# Fitting a minibinder to a Caldilineaceae response regulator

The target is a response regulator transcription factor from Caldilineaceae, and the sequence used here may be just one domain of it.

Target sequence: MSPDARSISVMIIAPAGIWRDALVSLVRAQPDLALRSVTDDLTAARSELAQAPVHALIADIGLGEGELAAFAGWLHANAPGVRCVVAVDAQSQQDGFRTMGVHATLLKGCLDEGLLRASVDLAH

The site combines a helical face with a neighboring loop. Facing it is the beta sheet of a 66-residue minibinder.

Starting binder: HRRLRFELRRFPPFDSDGQRRRLFLLTARDEDGNLVARFFVIYRPESRTLDIAIFFPDGRTLHFEL

In silico complex, binder last:
């Protein structure tokens, strides 16, 4: 483990609401995470990523499974270094995203600092 | 007889959309340490509102505003 680890830049893509606010607060509380942007619009997210990629993004399953599948495909082709984490409501949703090239899933009901850190960690 | 143990975590305030917010995270566990529920509480001092989301391990959620 490097003692001078750099900040991990994070994008959040989720509908406005308590879950998004909670995630924003948790990211901002981590000294080694830097919140780059927050949006609810996958088109806006693609435009931002094309200009300046982040280390990791967290996308809410509420954006739509088909829309997230298309987004994951776009990431693979256009920003392959970005770690993509999908926040899911139930464990049963996790397997479907593994085949789409999503790097990790995050069960919303289990979110805390530890799970956040584990989900965005590039040093797998 | 059932006993639940609660742990409260307080997070630094942050600004979003020009409004200050503060997260409180309340975790309920049973006597064996199993997660029973997670409460996400967002306080907005400017409007004096609390938004509360309760998440259960099975995926159910409850939302309300005070």
């Amino acid at each position: 483990m490097s003692p001078d680890a750099r900040s991990i830049s994070v994008m959040i893509i989720a509908p406005a609401g308590i879950w998004r606010d909670a995630l924003v607060s948790l990211v901002r509380a981590q000294p080694d995470l830097a919140l780059r942007s927050v949006t609810d619009d996958l088109t806006a997210a693609r435009s931002e990523l094309a200009q300046a990629p982040v280390h990791a993004l967290i996308a809410d399953i509420g954006l739509g499974e088909g829309e997230l599948a298309a987004f994951a495909g776009w990431l693979h082709a256009n920003a392959p270094g970005v770690r993509c984490v999908v926040a899911v409501d139930a464990q049963s949703q996790q397997d479907g995203f593994r085949t789409m090239g999503v790097h990790a899933t995050l069960l919303k009901g289990c979110l805390d600092e530890g799970l956040l850190r584990a989900s965005v960690d590039l040093a797998h | 007889h059932r006993r639940l143990r609660f742990e409260l975590r307080r997070f630094p305030p942050f600004d979003s959309d020009g409004q200050r917010r503060r997260l409180f995270l309340l975790t309920a566990r049973d006597e064996d340490g199993n997660l029973v529920a997670r409460f996400f509480v967002i306080y907005r001092p400017e409007s004096r509102t609390l938004d509360i989301a309760i998440f259960f391990p099975d995926g159910r959620t409850l939302h309300f505003e005070l």

On the target, the helical face runs from Ile18 to Ala29, and the loop from Lys108 to Asp112, with Glu113 just beyond. Every structure and binding outcome below is computed, with nothing measured. Each step mutates the baseline, meaning the best design so far. Residues belong to the binder unless marked as the target's.

## The salt bridges of strands 1 and 3

Predicted binding deteriorates after Arg9→Gln. Arg9, on strand 1, forms a salt bridge with target Glu113, which glutamine only grazes. Losing the charge pairing is the likely cost, and Leu23 also slips off target Leu26.

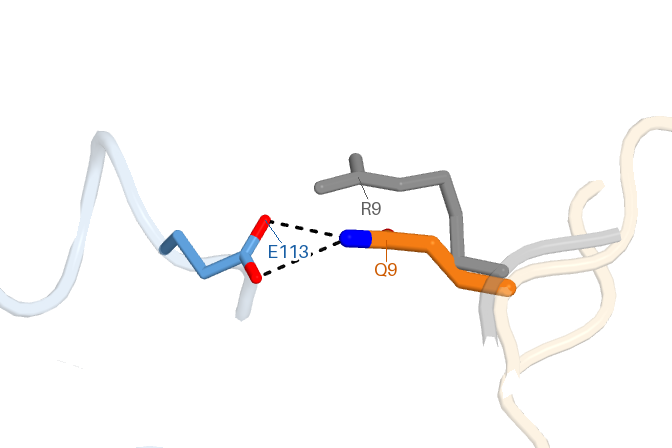
Arg9→Gln beside target Glu113, with the old side chain gray, the new one orange and target residues blue. Only one of the repeated predictions is pictured each time, with dashes for its possible hydrogen bonds; the text follows the consensus of the predictions, so the two can differ.

Arg21→Asn with Leu23→Tyr, both on strand 3, is a predicted step backward. Arg21 gives up its salt bridge to target Asp21, and asparagine finds no lasting partner. Tyr23 packs against that aspartate, abandoning leucine's patch of target Ala22, Ser25 and Leu26. Either loss could matter.

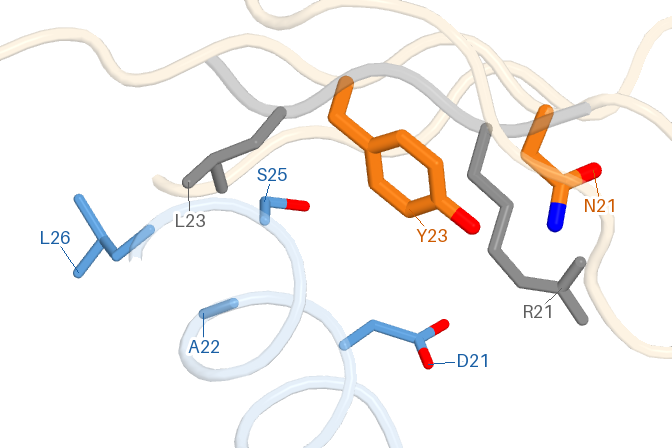
Arg21→Asn and Leu23→Tyr with target Asp21, Ala22, Ser25 and Leu26.

## The middle of the sheet

The complex bearing Phe40→Met is likely looser than the baseline. Phe40, on strand 4, rests on target Ala22 and Leu111, between helix and loop. Methionine keeps both and adds target Trp19, though Leu23 loses target Leu26. A flexible chain may fill this space less well than a flat ring.

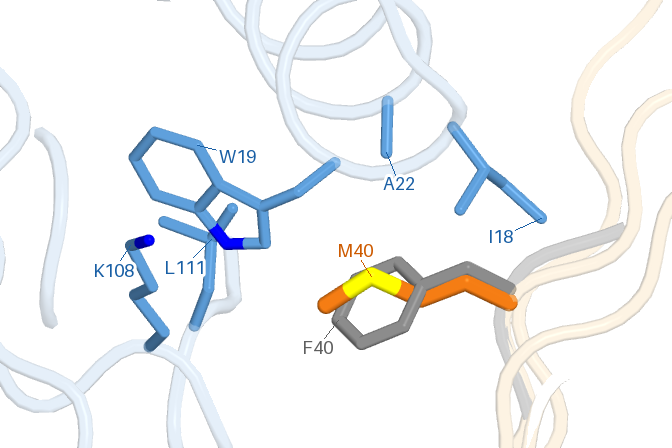
Phe40→Met among target Ile18, Trp19, Ala22, Lys108 and Leu111.

Phe40→Ile is predicted to be detrimental. Isoleucine keeps target Ala22 but trades target Leu111 for Ile18, while Phe14 loses target Val24 and Arg28. Being hydrophobic is apparently not enough at position 40.

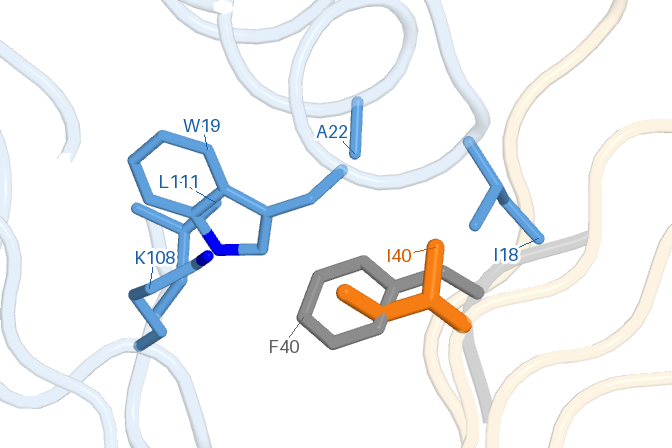
Phe40→Ile among target Ile18, Trp19, Ala22, Lys108 and Leu111.

Modelled binding weakens after Ile42→Asn with Asp51→Ile. On strand 4, Ile42 packs against target Asp21, which asparagine merely brushes. On strand 5, Ile51 lies against target Ile18, as aspartate did. The binder shifts, gaining polar contacts with target Arg20 and Arg28 but pulling Leu23 off target Ser25 and Leu26. The two mutations' effects cannot be separated.

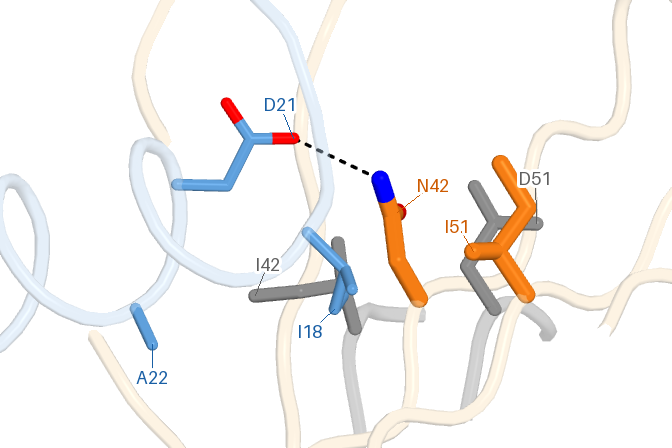
Ile42→Asn and Asp51→Ile near target Ile18, Asp21 and Ala22.

## Across the target's loop and helix

Leu35→Ile with Arg38→Tyr is a predicted setback, and the model cannot place this binder with confidence. Leu35, in a loop, only skims target Gly109 and Cys110. Arg38, on strand 4, hydrogen-bonds to the backbone of target Cys110 and pairs with target Asp112. Tyrosine cannot supply that charge, making it the likelier, though unproven, cause.

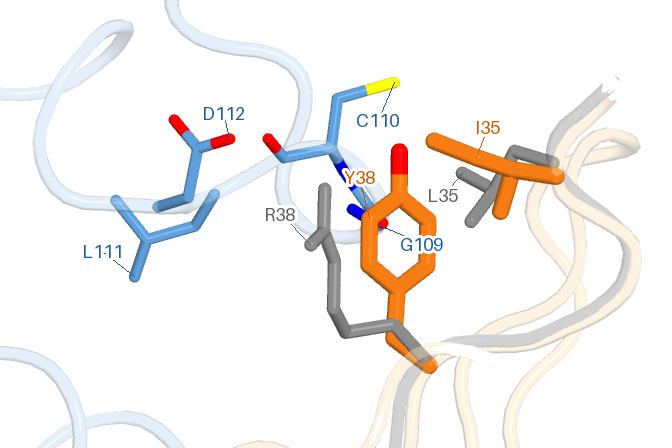
Leu35→Ile and Arg38→Tyr, overlaid on the earlier pose, beside target Gly109 to Asp112.

With Ser16→Leu and Leu23→Phe, the complex is likely tighter, and this design becomes the baseline. Phe23 covers the same target Ala22, Ser25 and Leu26 as leucine, perhaps more fully with its broad ring. On strand 2, Leu16 lightly touches target Asp21 and Val24, where serine had no stable contact. Asp17 also gains a salt bridge to target Arg20. The credit belongs to the pair.

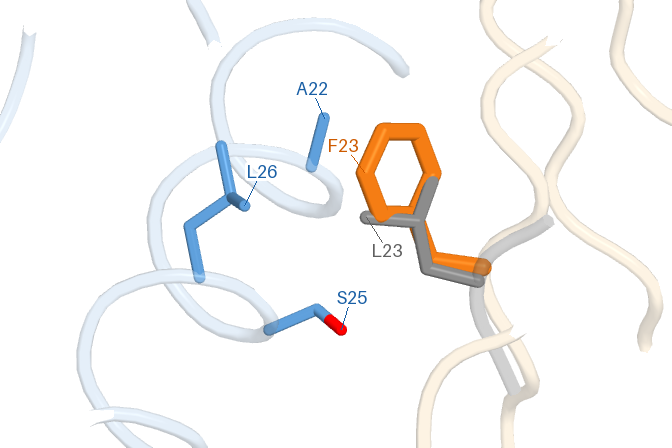
Leu23→Phe against target Ala22, Ser25 and Leu26.

Leu25→Ile with Arg38→Asn is predicted to be strongly detrimental. Ile25, on strand 3, keeps leucine's contact with target Asp112 and adds target Leu26. Asn38 hydrogen-bonds to the backbone of target Gly109, but arginine's packing, its backbone bond to target Leu111 and its salt bridge to target Asp112 disappear. A short, neutral side chain seems a poor substitute along this loop.

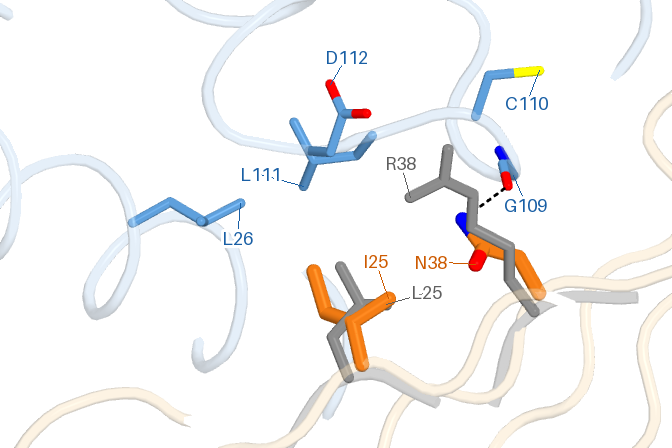
Leu25→Ile and Arg38→Asn with target Leu26 and Gly109 to Asp112.

## The aromatics of strands 1 and 2, and the loop contact

Predicted binding falls sharply after Phe11→Val with His63→Ile, and no reliable pose emerges. In the baseline, Phe11 on strand 1 packs against target Leu26 and Glu113, while His63 on strand 6 hardly reaches target Ile18. Valine may be too short to replace the ring, though both mutations could contribute.

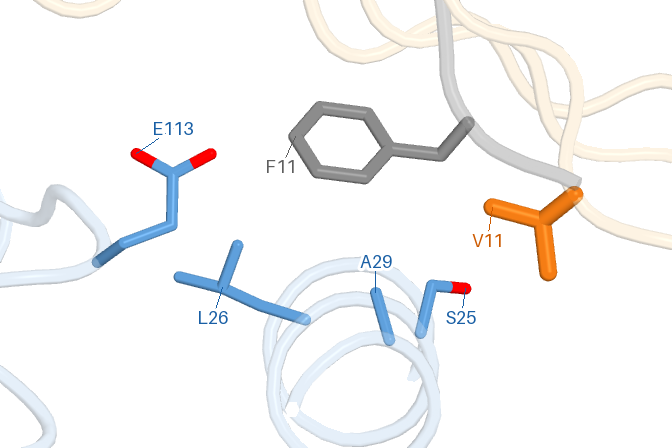
Phe11→Val near target Ser25, Leu26, Ala29 and Glu113.

Phe11→Lys with Ile42→Asn is a large predicted step backward, again without a dependable pose. Lysine could in principle pair with target Glu113, but offers target Leu26 no ring to pack against. The variant also gives up Ile42, which lies against target Ile18 and Asp21, so the cause is uncertain.

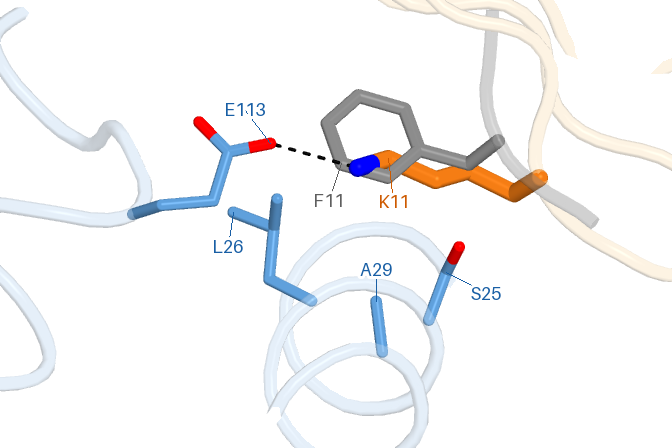
Phe11→Lys near target Ser25, Leu26, Ala29 and Glu113.

The complex bearing Phe11→Trp and Phe14→Arg is likely much looser. Trp11 keeps target Leu26, reaches target Ala22, Leu111 and Asp112, and hydrogen-bonds to the helix. But strand 2 loses Phe14's packing on target Asp21, Val24, Ser25 and Arg28, with arginine just grazing target Ala29 and Pro31. The binder shifts, and Asp17's salt bridge breaks. One well-connected residue does not guarantee a better interface.

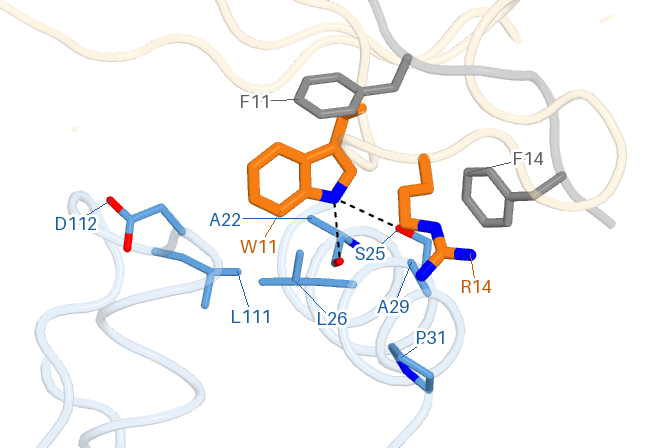
Phe11→Trp and Phe14→Arg, with the old binder overlaid on the new pose, near target Ala22, Ser25, Leu26, Ala29, Pro31, Leu111 and Asp112.

Arg38→Ile with Asp51→Met is predicted to be very damaging, leaving the binder's placement uncertain. Isoleucine's side chain can make neither of arginine's polar bonds to the target loop. Replacing Asp51, which sits against target Ile18, may also hurt, but every variant lacking Arg38 so far has lost ground.

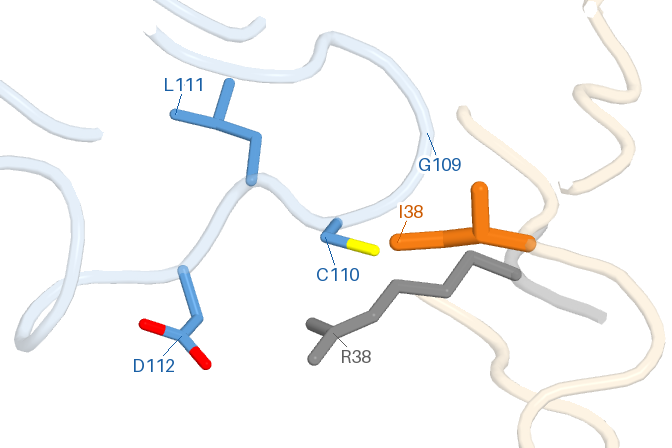
Arg38→Ile beside target Gly109, Cys110, Leu111 and Asp112.

Computed binding deteriorates steeply after Phe11→Leu, with no convincing pose. This lone mutation isolates position 11. Leucine is hydrophobic too, so the surface by target Leu26 and Glu113 seems to need an aromatic ring's reach and flatness.

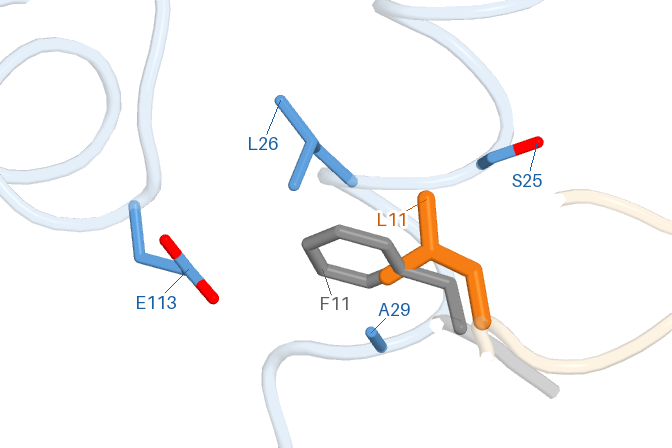
Phe11→Leu near target Ser25, Leu26, Ala29 and Glu113.

Phe14→Tyr is a major predicted setback. Tyrosine keeps target Val24 and Ser25 and hydrogen-bonds to the backbone of target Asp21, but no longer packs against that residue or target Arg28. Accommodating the hydroxyl may displace the ring, though the contacts hardly explain so large a drop.

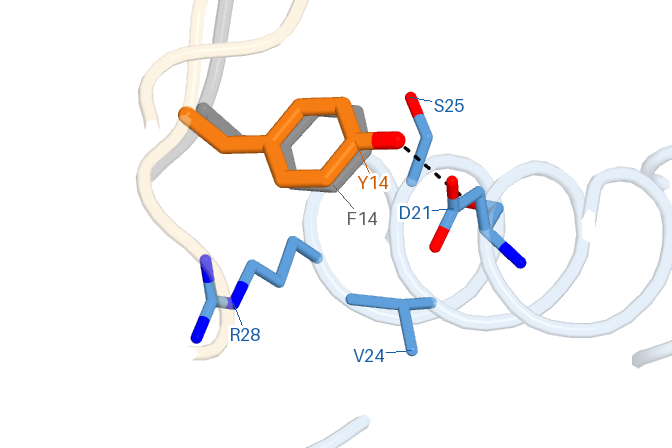
Phe14→Tyr against target Asp21, Val24, Ser25 and Arg28.

## Around target Trp19 and Leu26

With Phe40→Asp, the complex is likely far looser, and its pose is unresolved. In the current baseline, Phe40 sits among target Ile18, Trp19, Ala22 and Leu111. Burying a charge in such nonpolar surroundings would be expected to be costly.

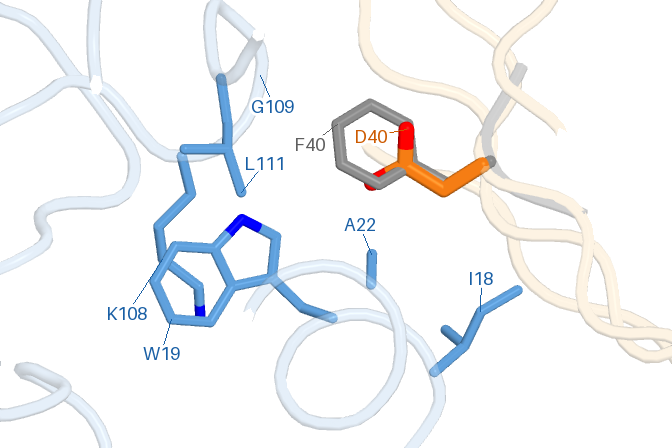
Phe40→Asp, overlaid on the earlier pose, among target Ile18, Trp19, Ala22 and Leu111.

Phe40→Gln with Phe55→Met is predicted to be highly unfavorable. Glutamine retains only target Ala22 from the ring's contacts. Met55, on strand 5, preserves phenylalanine's packing on target Trp19, Lys108 and Gly109. That points toward position 40, in line with its single mutations.

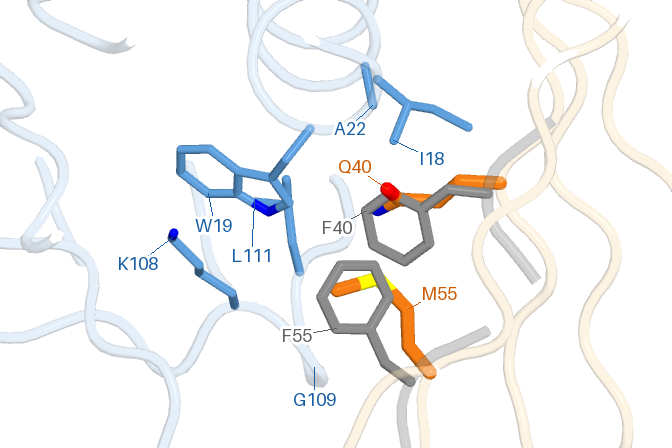
Phe40→Gln and Phe55→Met among target Ile18, Trp19, Ala22, Lys108, Gly109 and Leu111.

Predicted binding improves after Phe55→Thr, which joins the baseline. Threonine keeps target Trp19 and Gly109 but releases target Lys108. Elsewhere, Leu16 settles onto target Arg20 and Val38, and Phe11 trades target Glu113 for Ser25, while Phe14 and Leu25 each give up some packing. A smaller side chain may let the sheet seat differently, but the contacts offer no clear explanation.

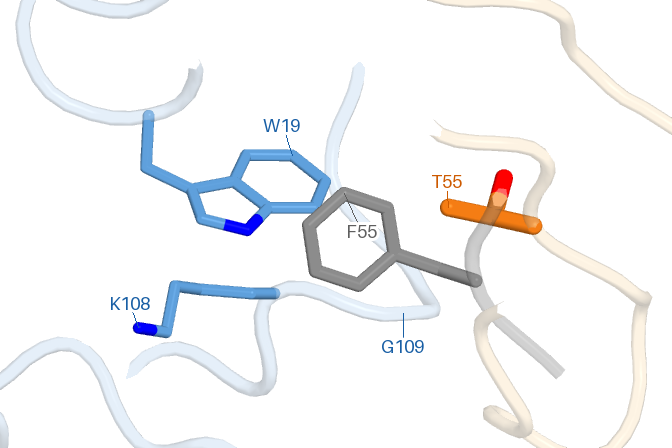
Phe55→Thr beside target Trp19, Lys108 and Gly109.

Phe40→Gly is a large predicted step backward. The ring now packs on target Trp19 and Leu111, whereas glycine scarcely touches target Ile18 and Leu111. Phe11 and Phe14 regain some contacts, but Phe23 loses target Leu26. Removing the side chain probably leaves a cavity, and glycine may also loosen the strand.

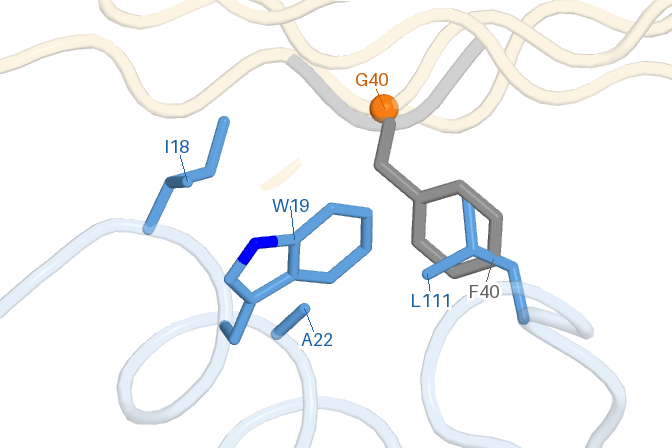
Phe40→Gly among target Ile18, Trp19, Ala22 and Leu111.

The complex bearing Phe11→Tyr and Thr61→Ile is likely tighter, and both mutations are kept. Tyr11 preserves the ring's packing on target Ser25, Leu26 and Ala29, and adds packing and a hydrogen bond with target Glu113. On strand 6, threonine only brushes target Trp19 and Gly109, whereas Ile61 packs on both and on target Lys108, as Thr55 lets go of the tryptophan. Both changes look helpful, but neither is tested alone.

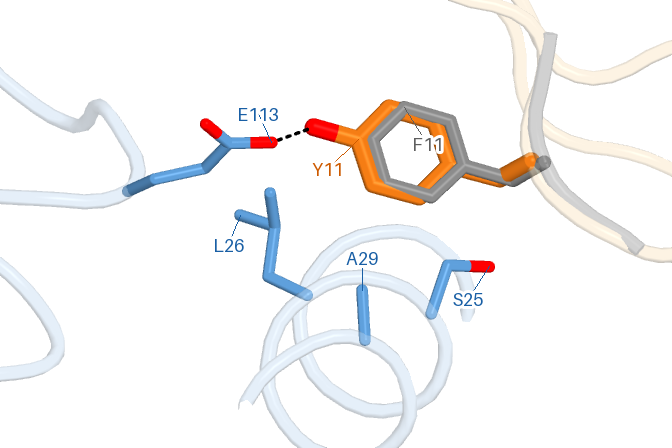
Phe11→Tyr against target Ser25, Leu26, Ala29 and Glu113.

## The whole interface

The best design carries Phe11→Tyr, Ser16→Leu, Leu23→Phe, Phe55→Thr and Thr61→Ile. It is predicted to bind far better than the starting binder, with a confidently modelled interface.

Final binder: HRRLRFELRRYPPFDLDGQRRRFFLLTARDEDGNLVARFFVIYRPESRTLDIAITFPDGRILHFEL

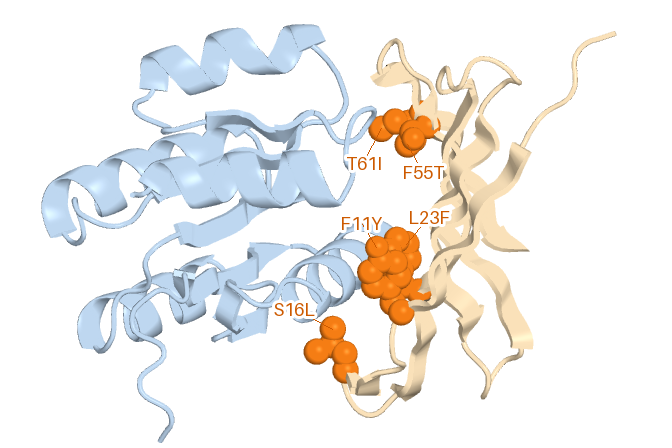
The final complex, with the target pale blue, the binder pale orange and side chains that differ from the start as orange spheres.

The predictions favor aromatic rings along the target's helix. Position 40 wants phenylalanine against target Trp19 and Leu111. Position 11 suits phenylalanine or tyrosine over target Leu26, with tyrosine also bonding to target Glu113. Position 14 prefers phenylalanine at target Val24. Phe23 and Leu16, favored as a pair, extend the coverage of the helix.

Around this packing, the predictions favor arginines facing the target's acidic residues: Arg9 at Glu113 and, on evidence from paired mutations, Arg38 at Asp112 and Arg21 at Asp21. Arg44 also pairs with target Asp21, and Asp17 with target Arg20, though neither is tested. Near target Trp19 and Gly109, the favored arrangement is a small Thr55 beside a nonpolar Ile61.

The changes to avoid, by these predictions, are removing those arginines, replacing the ring at 11 or 40 with an aliphatic or polar side chain, and adding a hydroxyl at 14.